# Reading a minibinder interface, side chain by side chain

Our target is an HTH araC/xylS-type domain-containing protein.

Target sequence: MIKEFSYKQFGNLEFTQSSLDEHKLLSVHDHIKILFIPEGNKVRVDFQEFVIATDSLLFINPKVVIKPNDAEETGGTLLHFNKDFYCIEIHDQEVACDGILYNNVFEVPFIELDENQSADIQKIIRDIQLEMQNEDASTEEMLRILLKLIILKSTRIWKQQHQLSQQEQQTDVQFLRKFSKLVEQHYKTHHTVADYADMLFLTPKNLSKKIGLLSKDTPNDIIKNRIILESKRLLAHTTITVKEIAYSLNYQDDAYFVRFFTKNAGISPLSFRKQF

Starting binder: SEYEELLREAGELVEFFEELEASGAGDEDESESDRRLRKHFYEDLKDQYEIFRDHYLDYRADPEGATWRERRELRNLFDNARDAADDYEEDFG

Predicted starting complex, target first:
Amino acid sequence: MIKEFSYKQFGNLEFTQSSLDEHKLLSVHDHIKILFIPEGNKVRVDFQEFVIATDSLLFINPKVVIKPNDAEETGGTLLHFNKDFYCIEIHDQEVACDGILYNNVFEVPFIELDENQSADIQKIIRDIQLEMQNEDASTEEMLRILLKLIILKSTRIWKQQHQLSQQEQQTDVQFLRKFSKLVEQHYKTHHTVADYADMLFLTPKNLSKKIGLLSKDTPNDIIKNRIILESKRLLAHTTITVKEIAYSLNYQDDAYFVRFFTKNAGISPLSFRKQF
Amino acid sequence: SEYEELLREAGELVEFFEELEASGAGDEDESESDRRLRKHFYEDLKDQYEIFRDHYLDYRADPEGATWRERRELRNLFDNARDAADDYEEDFG
Repeated sequence: MIKEFSYKQFGNLEFTQSSLDEHKLLSVHDHIKILFIPEGNKVRVDFQEFVIATDSLLFINPKVVIKPNDAEETGGTLLHFNKDFYCIEIHDQEVACDGILYNNVFEVPFIELDENQSADIQKIIRDIQLEMQNEDASTEEMLRILLKLIILKSTRIWKQQHQLSQQEQQTDVQFLRKFSKLVEQHYKTHHTVADYADMLFLTPKNLSKKIGLLSKDTPNDIIKNRIILESKRLLAHTTITVKEIAYSLNYQDDAYFVRFFTKNAGISPLSFRKQF
Repeated sequence: SEYEELLREAGELVEFFEELEASGAGDEDESESDRRLRKHFYEDLKDQYEIFRDHYLDYRADPEGATWRERRELRNLFDNARDAADDYEEDFG
């Protein structure tokens, strides 16, 4: 059973409980999303399946495809909103601009919650529900406060799990996140480490050294993985040709793109498309 | 070492292509589409080779001073540059 709650006066904030419907997810694909998933569930984010070992929060950028488990209902709560309701870039620079919970090119950012943390998050979600049902003049601001509370609590948990409490270490992590955001903004047109080193006013060597302190993936791996992810999305979810995909990603030679994709994805673009 | 071997092999591939482009003495039988394909592989190879080279030269100058993280990163850069060189050689070496 799907339960929906929404607030739409100055932008949109909605949440959906119980099963996640593929049609609903398509209708809000441009929204910023927070997904609470109880332990024991499965979810696919883009092309990677996750088995949720403990209650978790997932932070999902616009246009990321989420697919619930087809064999059974995926329990949980999807909270989603647009910039008109809450612009995380303005209100929480660390979360958005530094690529911690959003714009993270290294991995799908999720936070495993212990029992107390899960209870805290679920209480905030219930408070959001109650606020939406009993509207008054303060409702919009209260909903923004509750949304920010989820984001701040999640950021604290994430920093503790990744040991980001030291100022010197935090500077290096902030650089890593700045690189991550640049890749998200420019991967369709800028494919090399040299491109991003230029944007950062660094040599490719120094960019690689800074990323290597904090990540097991090289800058090249991060860039290529983002390009491959978009390629997979276009192959799986549209009917545009492989040639059109290559040109949309600024490859001047579709034969090169086919080889690039095949090497990095393990199968040809056409064979990948056939799986969908 | 395998690092020294890659430094030499990939460097020679990059130098050969750059000399060919500078001289304008391309293969007259190569189609325009093949020339574009070769250029894409070369650009990837050059990008990965130069990053590997610069890190490896630092490592070679002081191997005992390298941390575990620096050795891990050098391995990853080697793997990426090796892959790019193999891709280039398979089609155009």

Every structure and outcome here is computed, so each verdict reflects a predicted interface and not a laboratory measurement.

## Around the target's Tyr256 and Arg259

We begin with F41E, in the binder's second helix, which is predicted to be damaging. Phe41 rests against the target's Tyr256 and Arg259, whereas the glutamate mutant cannot be placed reliably. You might expect an acid to suit a nearby arginine, but this spot seems to need nonpolar surface. The starting design remains our parent, the best design so far.

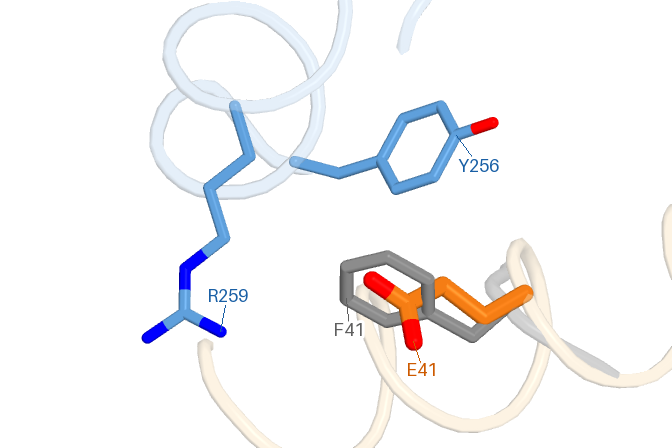
F41E is laid onto the parent's pose near Tyr256 and Arg259, with the old side chain gray, the new one orange and target residues blue. Dashes in these pictures mark polar contacts in a single prediction; the text counts only contacts that most of the models share.

With D91V, in the third helix, the modelled interaction gets stronger. Asp91 forms a salt bridge with the target's Arg259, and valine leans against that residue instead, perhaps exploiting its hydrocarbon stem. Elsewhere, binder Arg36 gains a hydrogen bond to the backbone of target Gln252, while binder Leu77 slips away from target Thr218. This mutant becomes the parent.

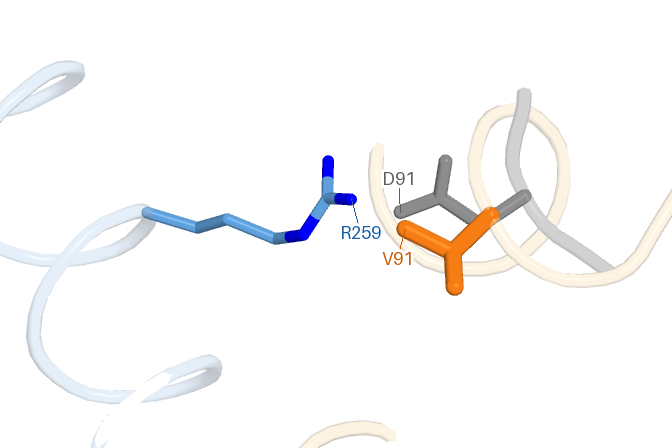
D91V is shown beside the target's Arg259.

## Along the target from Lys205 to Thr218

Next comes D58N/L77T, predicted to be severely damaging. In the parent, Asp58 on helix 2 makes a salt bridge with target Lys205, and Leu77 on helix 3 only grazes target Ser208 and Thr218. The mutant has no dependable docking arrangement. Losing the charge pair is a plausible cause, but we cannot separate the swaps, and we keep neither.

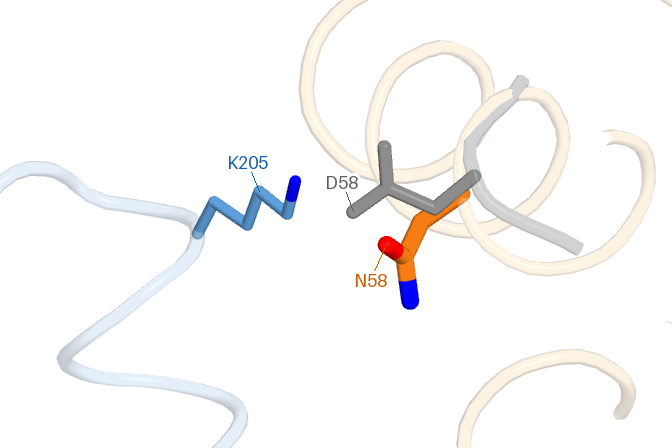
D58N is overlaid on the parent's pose next to target Lys205.

Now take E73Y, on helix 3: the modelled interaction gets much stronger. Glu73 hydrogen-bonds to the target's Ser208 and the backbone of Lys209. Tyrosine bonds to both the side chain and backbone of Ser208, and also lies against target Gly212 and Thr218. Glycine leaves a helix surface exposed, which a ring is probably well suited to cover. The binder's His55 also engages Ser208, and its Leu77 returns to Thr218. We carry Tyr73 forward.

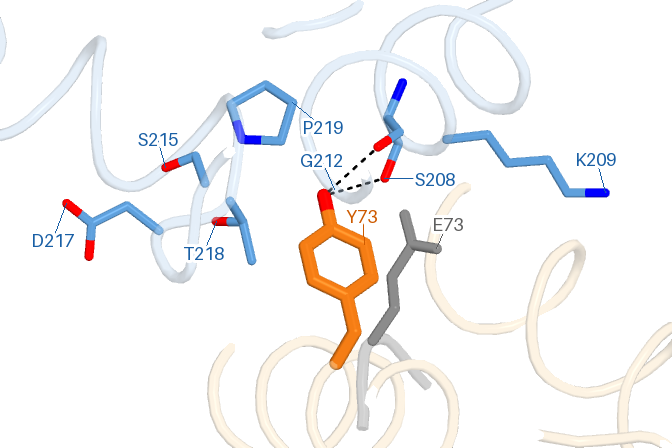
E73Y appears among target residues including Ser208, Lys209, Gly212 and Thr218.

## Across the binder's second and third helices

The mutant F41L/N80L/D83N is predicted to be highly damaging. Leu41 keeps phenylalanine's contact with target Tyr256 but misses Arg259. Leu80 touches target Thr218 without asparagine's hydrogen bonds to Thr218 and Asp221. Asn83 hardly reaches target Lys263, where the aspartate rests. Any of these losses could matter, and the parent stays.

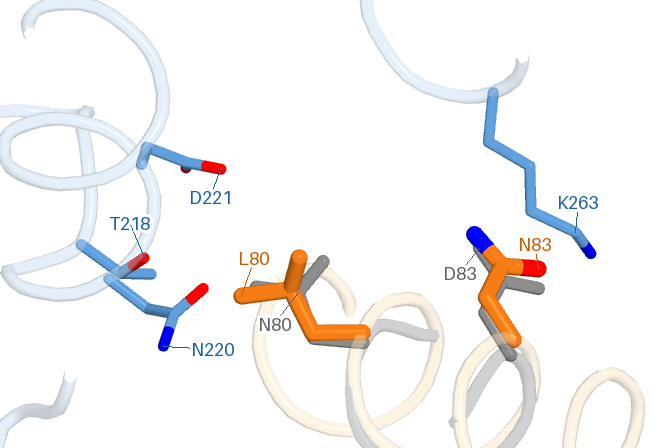
N80L and D83N are drawn with target Thr218, Asn220, Asp221 and Lys263.

For D47E/I51L/Y73L, the prediction is advantageous. Glu47 preserves aspartate's hydrogen bonds to the backbone of target Val193 and Ala194. Leu51, like isoleucine, nestles against target Val193 and Pro204. Leu73 gives up tyrosine's hydrogen bonds but still covers Gly212, and binder His55 gains a bond to the backbone of target Lys205. These contacts do not clearly explain the gain, so no single swap gets the credit. All three enter the parent.

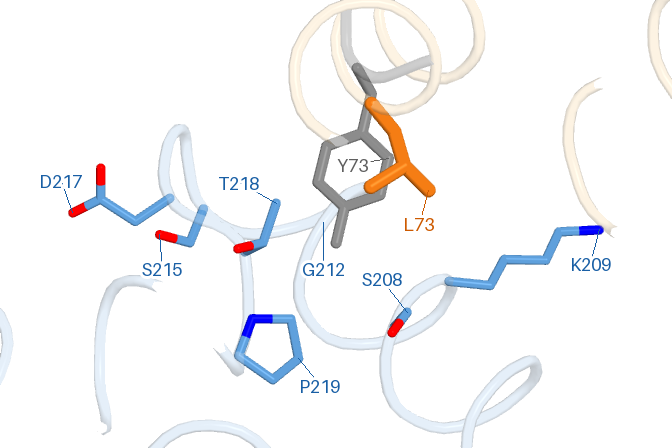
Y73L is shown with the target surface around Ser208, Gly212 and Thr218.

H40S/M41 is not a pairing we have in the parent; the swaps that make it, H40S/F41M, strengthen the modelled interaction. On helix 2, Ser40 touches target Tyr256 as histidine does, and Met41 reaches both Tyr256 and Arg259 as phenylalanine does. The backbone of binder Leu37 gains a hydrogen bond to target Asp253, although binder Asp87 loses its salt bridge to target Lys263. A small residue beside a flexible, nonpolar one may let the helix settle better. This is our new parent.

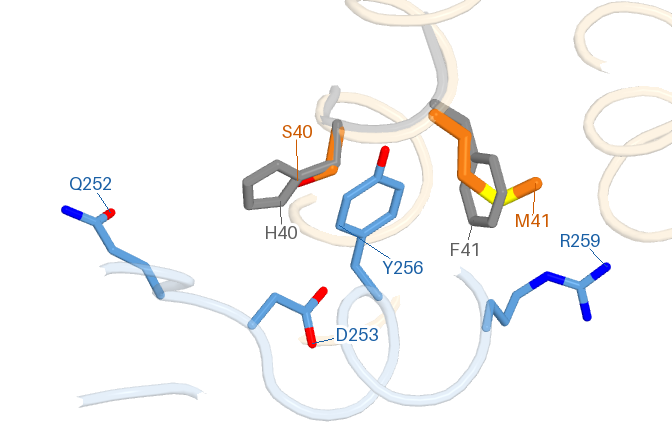
H40S and F41M appear with target Gln252, Asp253, Tyr256 and Arg259.

On the same helix, L37R/Q48L makes the modelled interaction weaker. Arg37 still meets target Tyr256, but the backbone bond to Asp253 disappears. Leu48 sits against target Asn220 and cannot replace glutamine's hydrogen bond to it. Proximity alone seems a poor substitute for these polar links, and both swaps are dropped.

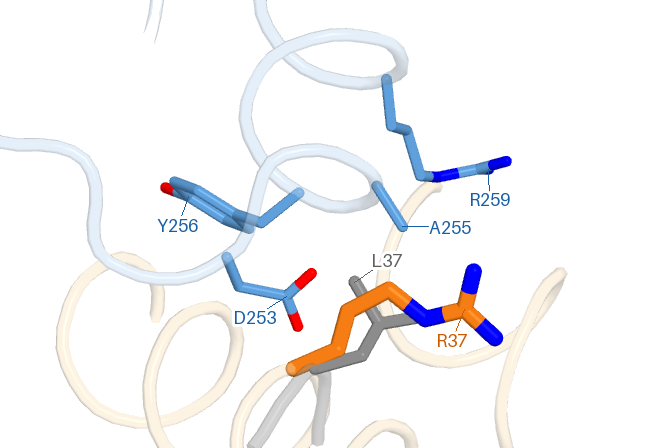
L37R is drawn near target Asp253, Ala255, Tyr256 and Arg259.

## The target backbone at Val193 and Ala194

What about E47G? It is predicted to be damaging. The parent's Glu47 touches target Val193 and hydrogen-bonds to the backbone there and at Ala194, while glycine makes no lasting contact. Glycine also tends to loosen helices, which may add to the cost.

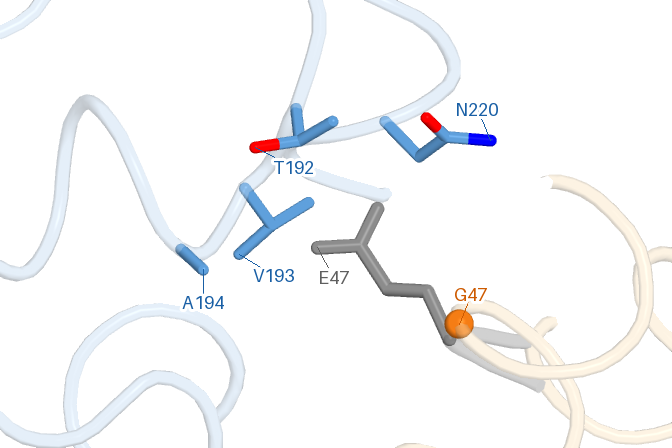
E47G is shown facing target Thr192, Val193 and Ala194.

With E47S, the modelled interaction also gets weaker than the parent's. Serine can form hydrogen bonds, yet it holds none of glutamate's contacts. It is probably too short to reach the target backbone, so Glu47 stays.

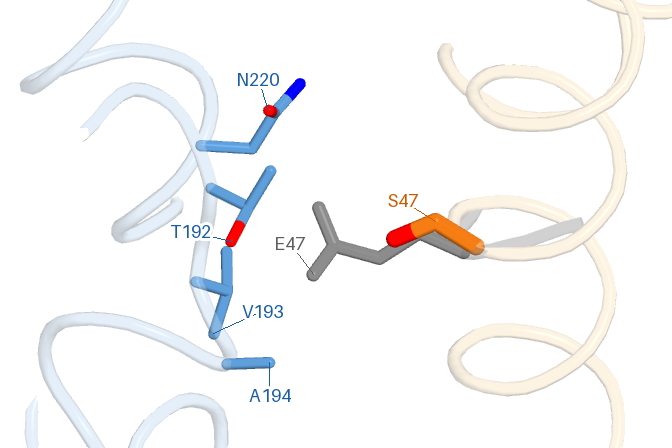
E47S appears with target Thr192, Val193, Ala194 and Asn220.

## Helix 3 and the polar contacts

The swap N80E is predicted to be tolerated, with essentially no change. Asn80 hydrogen-bonds to target Thr218 and Asp221. Glutamate keeps the Thr218 bond and touches target Asn220, but brings its negative charge near Asp221, and binder Gln48 loses its bond to Asn220. Gains and losses may cancel, and the parent keeps asparagine.

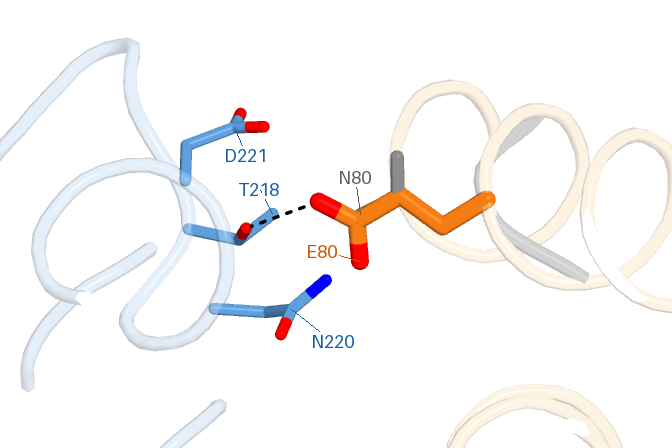
N80E is shown beside target Thr218, Asn220 and Asp221.

With E70V/L73H/D87H, the modelled interaction becomes far weaker. In the parent, Glu70 skims target Lys209 and Leu213, Leu73 covers target Gly212, and Asp87 forms a salt bridge with target Arg259. None of the replacements holds a consistent contact, and the binder shifts position. That rearrangement prevents us from blaming one swap, and none is kept.

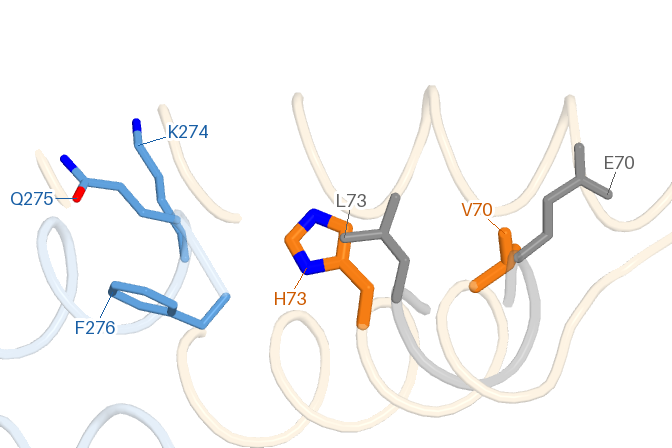
L73H and E70V are shown with the parent laid onto the mutant's pose, alongside target Lys274, Gln275 and Phe276.

Back on helix 2, E47N is predicted to be damaging. Asparagine merely brushes target Thr192, losing glutamate's bonds to Val193 and Ala194. Recall that aspartate, of similar size, does make those bonds. So length is probably only part of the story, and a carboxylate seems the better partner for these backbone NH groups. We retain Glu47.

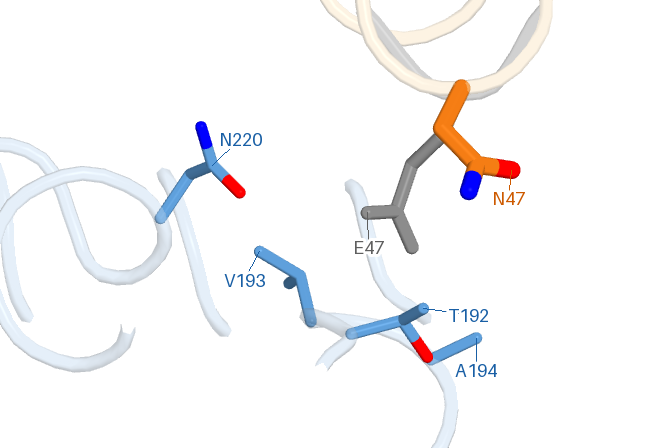
E47N is drawn opposite target Thr192, Val193 and Ala194.

D83E leaves the modelled interaction about the same. On helix 3, Asp83 scarcely reaches target Lys263, while the longer glutamate rests against it. The closer contact brings no evident benefit, and the parent is unchanged.

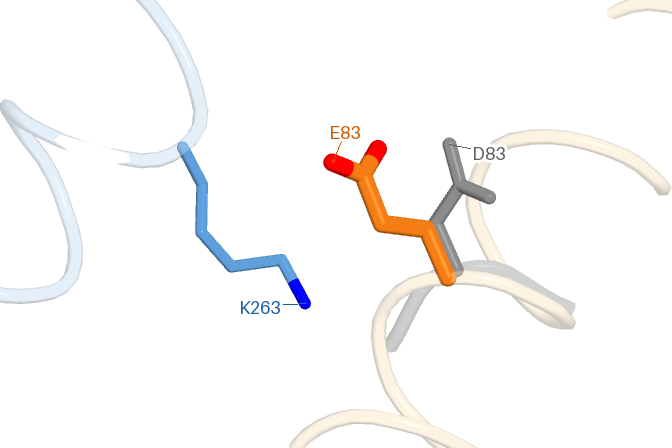
D83E appears next to target Lys263.

One turn along, D87Y is predicted to be damaging. Tyrosine lies against target Arg259 and Lys263 and hydrogen-bonds to the Arg259 backbone, but aspartate's salt bridge is gone. The binder's Glu90 also loses its salt bridge to Arg259, and its Met41 loses contact with that arginine. The ring apparently disturbs a shared arrangement, so Asp87 stays.

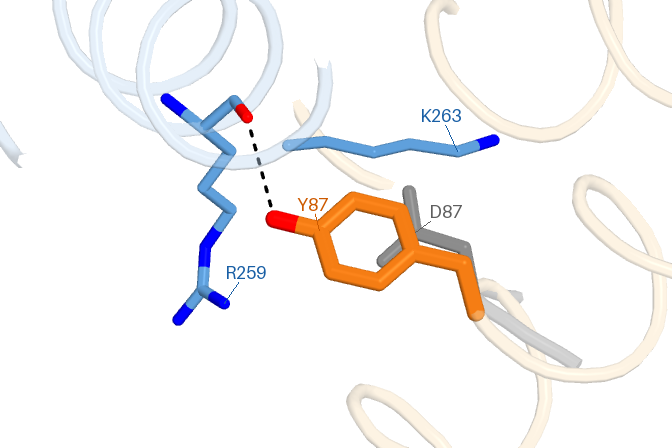
D87Y is shown with target Arg259 and Lys263.

Near the other end of helix 3, R72H weakens the modelled interaction. Arg72 hydrogen-bonds to the backbone of target Ser215 and runs alongside Lys216. Histidine makes only glancing contact with Lys216, probably for lack of reach. We keep arginine.

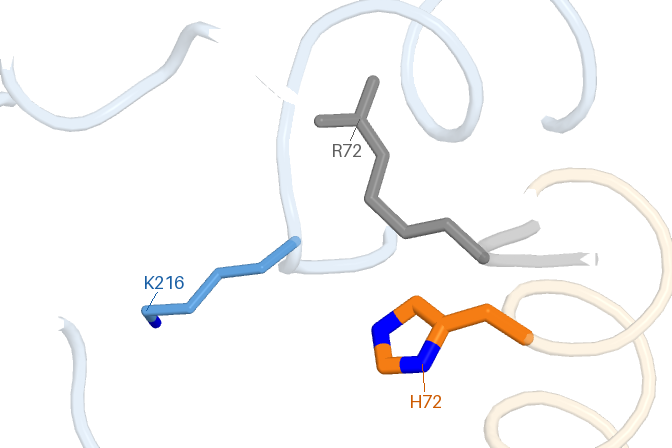
R72H is shown near target Lys216, with the parent laid onto the mutant's pose.

## The whole interface

The best design overall carries H40S/F41M/D47E/I51L/E73L/D91V. Its interface is confidently predicted, and its modelled interaction is much stronger than that of the starting binder.

Final binder: SEYEELLREAGELVEFFEELEASGAGDEDESESDRRLRKSMYEDLKEQYELFRDHYLDYRADPEGATWRERRLLRNLFDNARDAADDYEEVFG

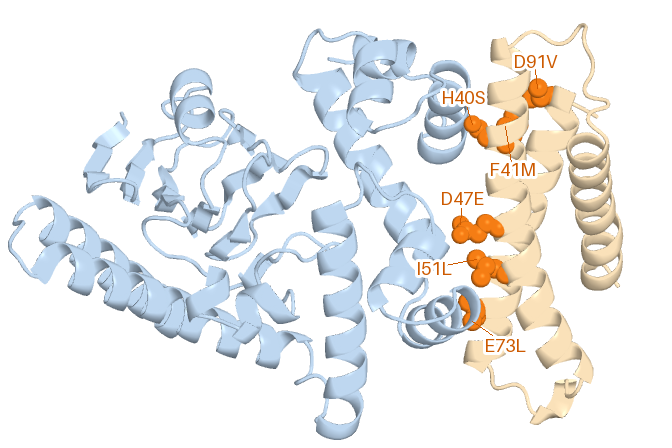
The final complex shows the target in pale blue and the binder in pale orange, with side chains that differ from the start as orange spheres.

So what does this target want? On binder helix 2, the predictions favor a carboxylate at position 47, facing the backbone of target Val193 and Ala194, with an aliphatic residue nearby at 51. At 41, they favor a nonpolar side chain that reaches both target Tyr256 and Arg259. The polar links from binder Gln48 and Asp58 look worth preserving, although that evidence comes from combined swaps.

On binder helix 3, they favor arginine at 72, and leucine or tyrosine at 73 over target Gly212. Around target Arg259, they favor mixed chemistry, with aspartate at binder position 87 and valine at 91. Positions 80 and 83 each tolerate glutamate without gain.

The predictions argue against glutamate at 41, short neutral residues at 47, histidine at 72 and tyrosine at 87.